Substitutions in a minibinder against a bacterial nucleotidyltransferase domain-containing protein

Target sequence: MPKATPKFDFTRIDRRTARVTPALIAAVRDRIIEHLRPEKIILFGSRAKGRATPASDIDLMLVLNNNHPLSGVKQRDRFGAVLDLFRYRSFGLDAIVLTDAEVEKIRRENEGEWDLMLEILEEGKIIYDNCQSENKRAPSTTRARMVSQG

Starting binder: MDPKVLRVDRLAKRLAREVNNDLKPKEELEKELEEIEKLYEKVYNRLKGKAKYRFYLRQIKYKLEWAEFRINQ

Predicted starting complex, target first:
Amino acid sequence: MPKATPKFDFTRIDRRTARVTPALIAAVRDRIIEHLRPEKIILFGSRAKGRATPASDIDLMLVLNNNHPLSGVKQRDRFGAVLDLFRYRSFGLDAIVLTDAEVEKIRRENEGEWDLMLEILEEGKIIYDNCQSENKRAPSTTRARMVSQG
Amino acid sequence: MDPKVLRVDRLAKRLAREVNNDLKPKEELEKELEEIEKLYEKVYNRLKGKAKYRFYLRQIKYKLEWAEFRINQ
């Protein structure tokens, strides 16, 4: 974590969230980890491709363990669970929320074919990996680039 | 390939923020949702037989469903 990390308030308007910085992305990541405990968080879109501006969205894919409480919940409600953590945000936020089983299904059903979801899984920037934080070897189910965390 | 997939996704994300942040009256949000759903339907019908966008189009639909649910709360 960066030294002197700003404390952002995601439950009301906080003008400091209007400019997306590495500190804001880290705060978003940390809040998701605290409240939802995913296995992995992958940054994608313009920010992962190096084409972002401070006004660009934060586009995230969360990978959940198959026994996660949200694994049995409608996909729209998984999306809502993430967004409700950042209700009064001044930045754009997207969340794609998949289980390990759903990731595997996407890989199997698109064997050898380009697919936008596979692009995210293969080329996105991993900003959190529970296996790494537990000093475990990450499985090869997600091959996104590792990103150093501040 | 498809710039309209990207456009409808961008519009869905914008609507979600507006709904979350209480930025517009319900009636305006309903009109915006209806316009996005029309665009989504055109894109979906053109691409529904193409595997490469199948999962991503589904994710866009979930964002619109969430917005609809929240607008009607």
């Amino acid at each position: 974590m960066p030294k002197a990390t700003p404390k952002f308030d995601f439950t009301r308007i906080d003008r400091r969230t209007a400019r997306v910085t590495p500190a804001l992305i880290a705060a978003v990541r940390d809040r998701i980890i605290e409240h939802l405990r995913p296995e992995k968080i992958i940054l994608f879109g313009s920010r992962a491709k190096g084409r972002a501006t401070p006004a660009s969205d934060i586009d995230l894919m969360l990978v959940l363990n198959n026994n996660h409480p949200l694994s049995g919940v409608k996909q729209r409600d998984r999306f809502g669970a993430v967004l409700d953590l950042f209700r009064y945000r001044s930045f754009g936020l997207d969340a794609i929320v998949l289980t390990d089983a759903e990731v595997e299904k996407i890989r199997r059903e698109n064997e050898g074919e380009w697919d936008l979801m596979l692009e995210i899984l293969e080329e996105g920037k991993i900003i959190y990996d529970n296996c790494q934080s537990e000093n475990k070897r990450a499985p090869s189910t997600t091959r996104a680039r590792m990103v150093s965390q501040g | 390939m498809d710039p309209k997939v990207l456009r409808v996704d961008r519009l869905a994300k914008r609507l979600a923020r507006e709904v979350n942040n209480d930025l517009k009256p319900k009636e305006e949000l309903e009109k915006e949702l209806e316009e996005i759903e029309k665009l989504y339907e055109k894109v979906y019908n053109r691409l529904k037989g193409k595997a490469k966008y199948r999962f991503y189009l589904r994710q866009i639909k979930y964002k619109l469903e969430w917005a609809e649910f929240r607008i009607n709360q």

All structures here are computed, and every effect on binding is a judgment drawn from the predicted interface, not a measurement.

Trial 1. R17A+N21G likely makes the binder neither tighter nor looser than the starting design, which remains the running best. On the binder's first helix, R17 lies against target R89, while N21 packs on target Y88 and hydrogen-bonds to the R89 backbone. The small replacements only graze this loop, which suggests the original contacts contribute little.

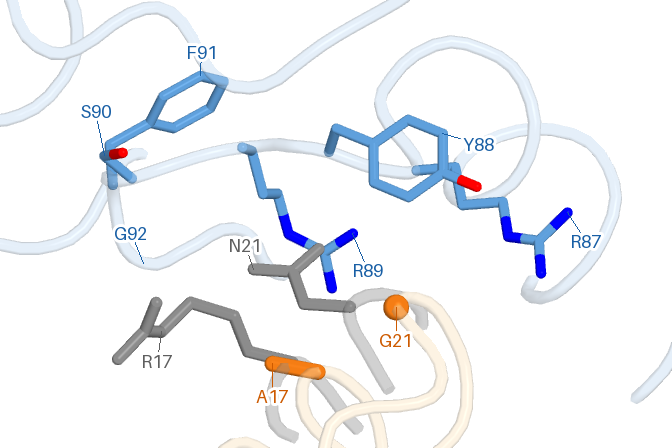
N21G and R17A beside target R87, Y88 and R89, with old side chains gray, new ones orange and target residues blue. These views use one predicted model apiece and draw its polar contacts as dashes; the description keeps to bonds found in a majority of the models.

Trial 2. With N20D+R54Q+K63M+R70Q installed, the binder is predicted to be far inferior, and the set is dropped. No reliable pose emerges. Binder R54, K63 and R70, all on the third helix, had salt bridges to target E109, D94 and D84 respectively. Removing those charges while putting an acid beside target D84 plausibly hurts, though no single substitution can be blamed.

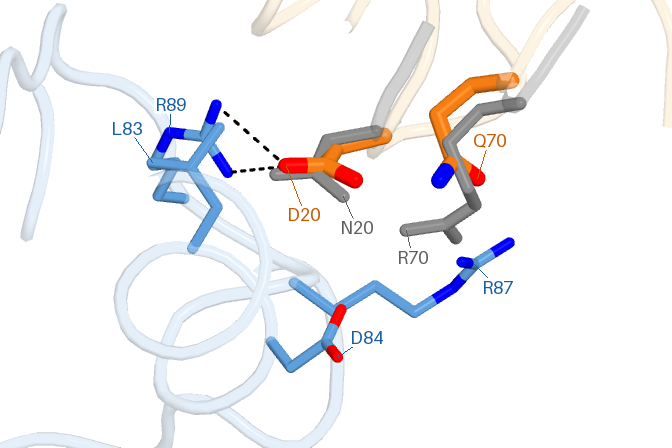
N20D and R70Q with target L83, D84, R87 and R89.

Trial 3. If N21M+K52M+Y56F+K63S is made, binding is likely to be much poorer, so the running best stands. Binder M21 gives up the backbone hydrogen bond to target R89, F56 loses target I96, and S63 loses the bridge to target D94. Binder M52 still touches target W114. The losses may add up, but they do not clearly explain so large a drop.

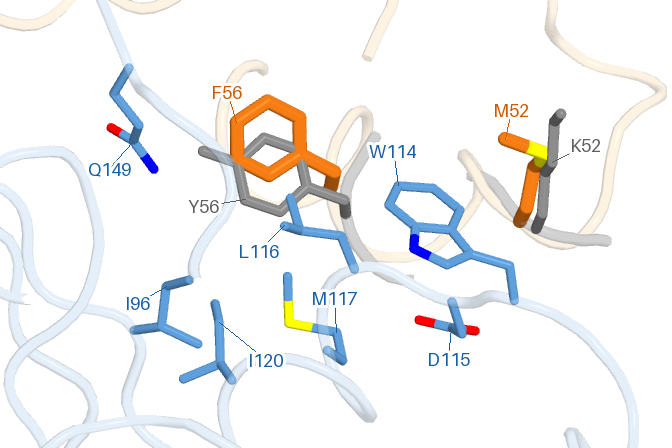
Y56F and K52M near target I96, W114, L116 and M117.

Trial 4. The predicted affinity of R17I+F55Y+Q59S+R70M falls far below the running best, and the set is discarded. The model cannot place this binder with confidence. Binder F55 and Q59 had covered a hydrophobic patch comprising target I96, I106 and M117, which may suit neither an added hydroxyl nor a shorter side chain. Binder M70 also cannot ion-pair with target D84.

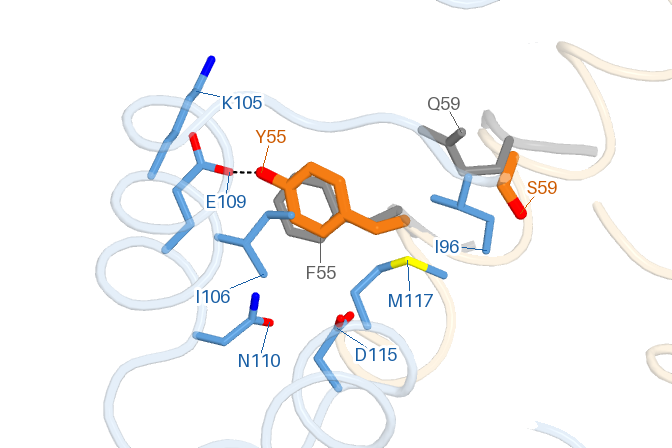
F55Y and Q59S near target I96, I106, E109 and M117.

Trial 5. K13Q+F55L likely leaves the binder about as tight as the running best, and is not kept. Binder Q13 forfeits salt bridges to target D57 and D59 but still rests against D57 and D94. Binder L55 retains target I106 and M117, so a nonpolar side chain may suffice there without a ring.

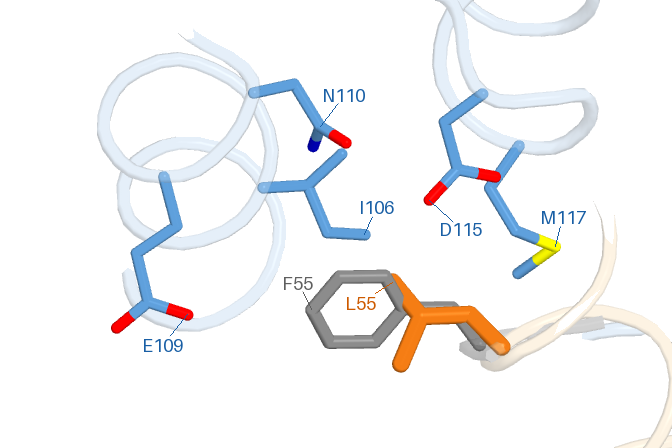
F55L with target I106, E109 and M117.

Trial 6. With N20H+Y62V installed, the binder is expected to prove superior, and it becomes the running best. Like the asparagine, binder H20 packs on target L83 and R87 and hydrogen-bonds to D84 and R89, and it adds a backbone hydrogen bond to R87. Histidine's flat, polar ring seems suited to this mixed surface. Binder V62 keeps target Q75 but lets go of R76, while F55 picks up target I96. Either substitution could account for the gain.

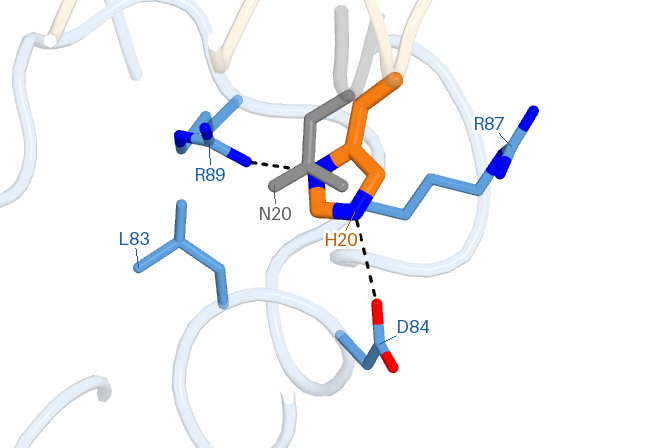
N20H with target L83, D84, R87 and R89.

Trial 7. If H20T+Q59R+K63Q+F69Y is made, binding is likely to be poorer, and none of it carries forward. Binder T20 loses the hydrogen bond to target D84. Binder R59 trades its hydrogen bond to target Q75 for the D94 salt bridge that Q63 gives up, and Y69 stays on target R76. Binder F55 also comes away from target L98 and I106, so poorer hydrophobic packing may contribute.

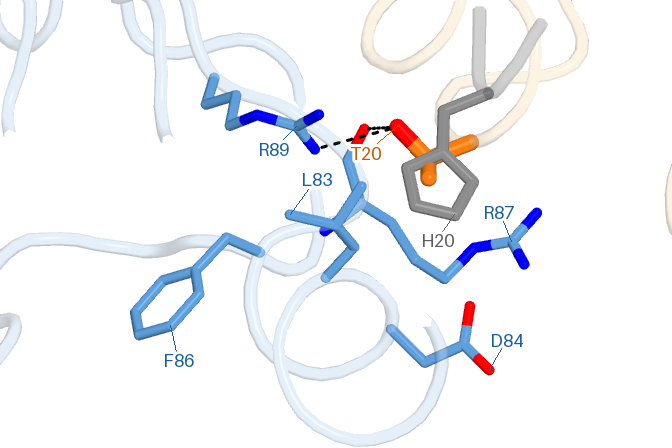
H20T with target L83, D84, R87 and R89.

Trial 8. For K13M+Q59L+E65A+R70Y, the predicted affinity declines steeply, so the running best is unchanged. There is no trustworthy pose to inspect. The old side chains supplied salt bridges from binder K13 to target D57 and D59 and from binder R70 to target D84, plus binder Q59's hydrogen bond to target Q75. The less polar replacements probably match these partners badly.

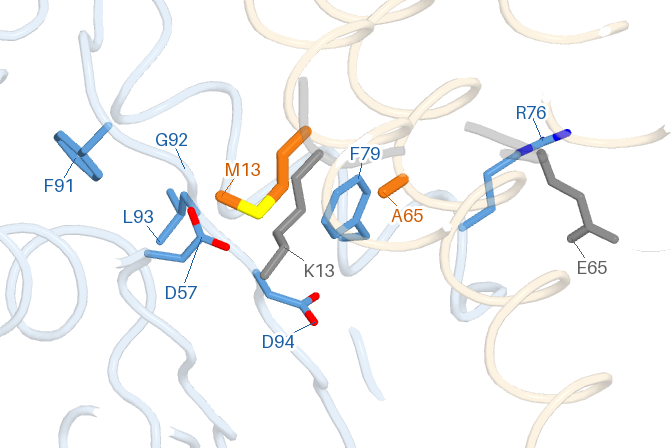
K13M and E65A, laid onto the earlier design's pose, near target D57, R76 and D94.

Trial 9. H20Q+F55Y+F69W+R70Q likely gives a looser binder than the running best, and is rejected. Binder Q20 keeps its hydrogen bond to target D84 but not those to R87 and R89, and Q70 has no stable partner. Binder Y55 hydrogen-bonds to target E109 but leaves I96, L98 and L116, perhaps a poor exchange. Binder W69 simply stays on target R76.

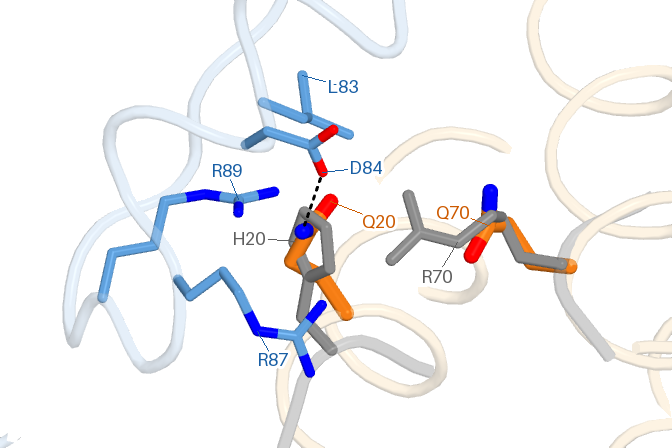
H20Q and R70Q with target L83, D84, R87 and R89.

Trial 10. With H20T+K63Q installed, the binder is predicted to be roughly equivalent, so the running best stays. Binder T20 holds target L83 and R89, and Q63 packs on target F79 without the D94 bridge, which therefore looks dispensable here. Both substitutions were in trial 7, pointing to Q59R, F69Y or their combination with this pair as the trouble there.

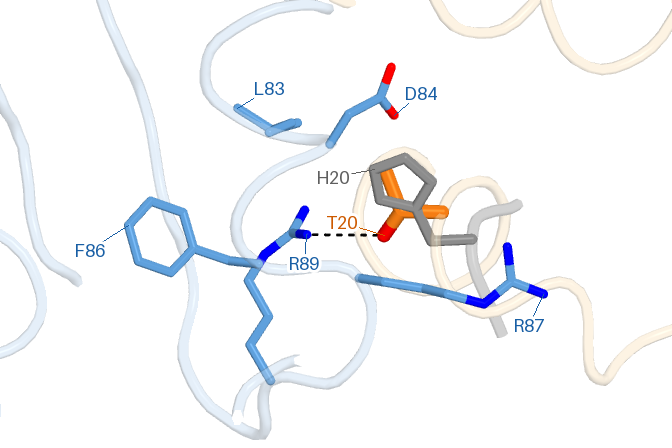
H20T with target L83, D84, F86, R87 and R89.

Trial 11. If Y56D+V62A+K63D+F69Q is made, binding is likely to be poorer, and the set is dropped. The binder adopts a different pose in which none of the four holds a lasting contact. The old residues packed on target L116, Q75, F79 and R76 respectively. Losing that packing, and placing an acid where a lysine paired with target D94, could explain the move.

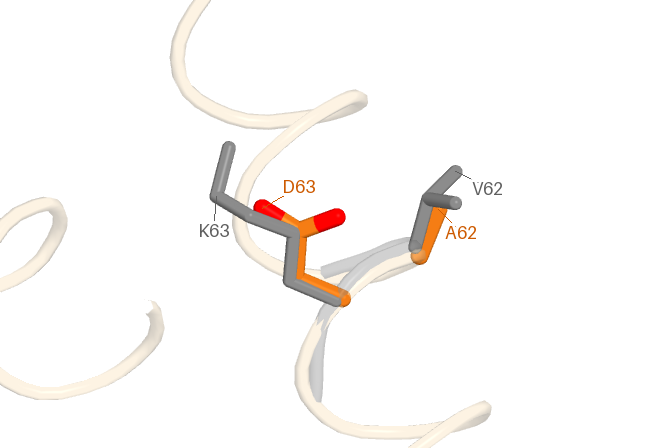
K63D and V62A, with the old binder laid onto the new pose and no target residue near enough to draw.

Trial 12. The predicted affinity of H20N+K63R is far below the running best, which is retained. Binder R63 preserves the contacts with target F79 and D94. The restored N20 hydrogen-bonds to the backbone of target L83 and F86 instead of to D84 and R89, and binder F55 loses target L98. This fits a preference for histidine over asparagine, but the bulkier arginine could also be responsible.

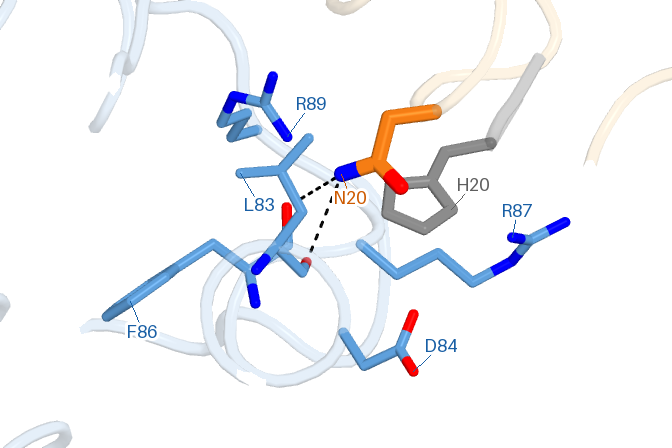
H20N with target L83, D84, F86, R87 and R89.

Trial 13. A16V+R17Y+Y56R+F69K likely makes the binder tighter, and it takes over as the running best. Binder V16 packs on target F79, which the alanine no longer reached. Binder Y17 hydrogen-bonds to the backbone of target R89 and removes a positive charge beside it. Binder R56 and K69 keep the packing on target L116 and R76 while adding salt bridges to E119 and D77, though K69 sits near R76's like charge. Long basic side chains can both pack and ion-pair, which may help, but the credit cannot be divided.

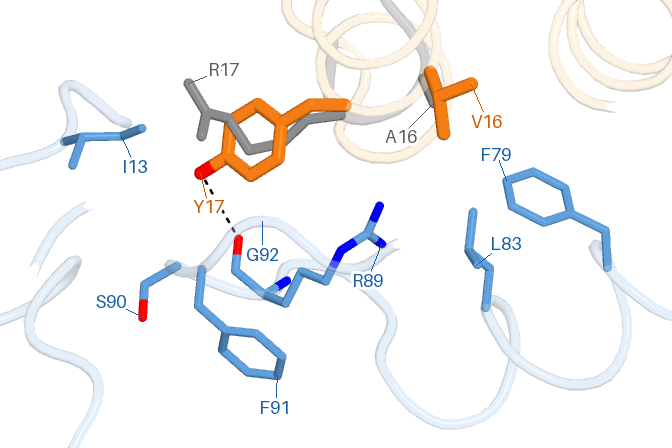
R17Y and A16V near target F79, L83, R89 and S90.

Trial 14. With Y17W+N21Q+D22K+R58E installed, the binder is expected to be about equivalent, and the set is not adopted. Binder W17 packs on target R89 and S90 without the hydrogen bond, and Q21 shifts its bonding from the Y88 and R89 backbone to that of R87. Binder K22 nears target R87's positive charge, while E58 has no regular contact. These positions appear forgiving.

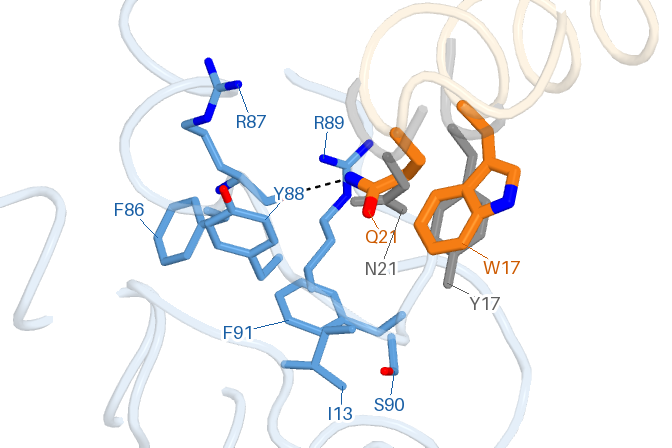
Y17W and N21Q with target R87, Y88, R89 and S90.

Trial 15. If H20Q+Q59D is made, binding is likely to be poorer, so the running best holds. Binder Q20 keeps its hydrogen bond to target R89 but swaps D84 for the L83 backbone. Binder D59 loses the hydrogen bond to target Q75 and sets a charge against hydrophobic I96. Either could be costly.

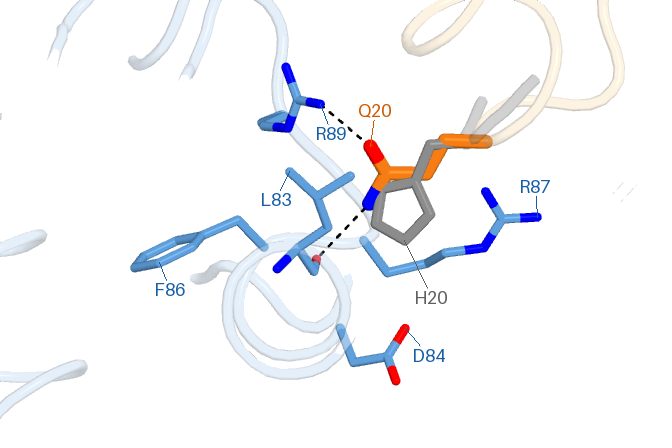
H20Q with target L83, D84, R87 and R89.

Trial 16. The predicted affinity of D22E+R58S shows no real departure from the running best, and the pair is left out. Binder E22, in a loop, reaches target R87 for a salt bridge, and S58 loses a marginal contact with target Q75. An ion pair at the rim may simply be worth little.

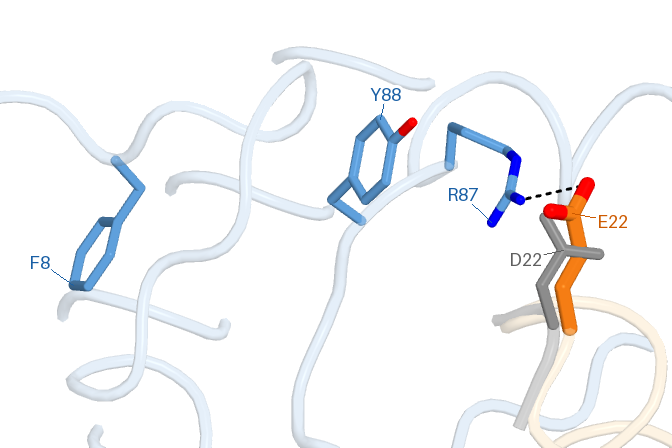
D22E with target F8, R87 and Y88.

The overall best is the trial 13 design, carrying A16V+R17Y+N20H+Y56R+Y62V+F69K. It has a confidently modelled interface and is predicted to bind far better than the start.

Final binder: MDPKVLRVDRLAKRLVYEVHNDLKPKEELEKELEEIEKLYEKVYNRLKGKAKYRFRLRQIKVKLEWAEKRINQ

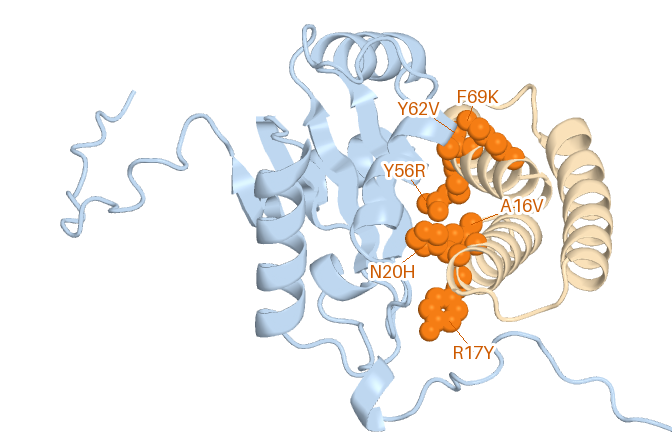
The final complex, with the target pale blue, the binder pale orange and side chains that differ from the start as orange spheres.

For this target, the predictions favor nonpolar packing bordered by hydrogen bonds and positive charges, though every lesson comes from combined substitutions. On the binder's third helix, they favor phenylalanine or leucine at 55 on the patch around target I106 and M117, glutamine at 59 between target Q75 and I96, and arginine at 70 facing target D84. Every variant replacing binder Q59 or R70 scores as a weaker predicted binder. On the first helix, histidine at 20 suits target L83, D84 and R89, with threonine tolerated alongside K63Q.

Binder V16, V62, K63 and the untested W66 cover target F79, while binder K13, R56 and K69 meet target D57/D59, E119 and D77 respectively. Positions 17, 21, 22 and 58 allow more freedom. The predictions argue against tyrosine at binder position 55, aspartate at 20, 56, 59 or 63, and removing several salt bridges at once.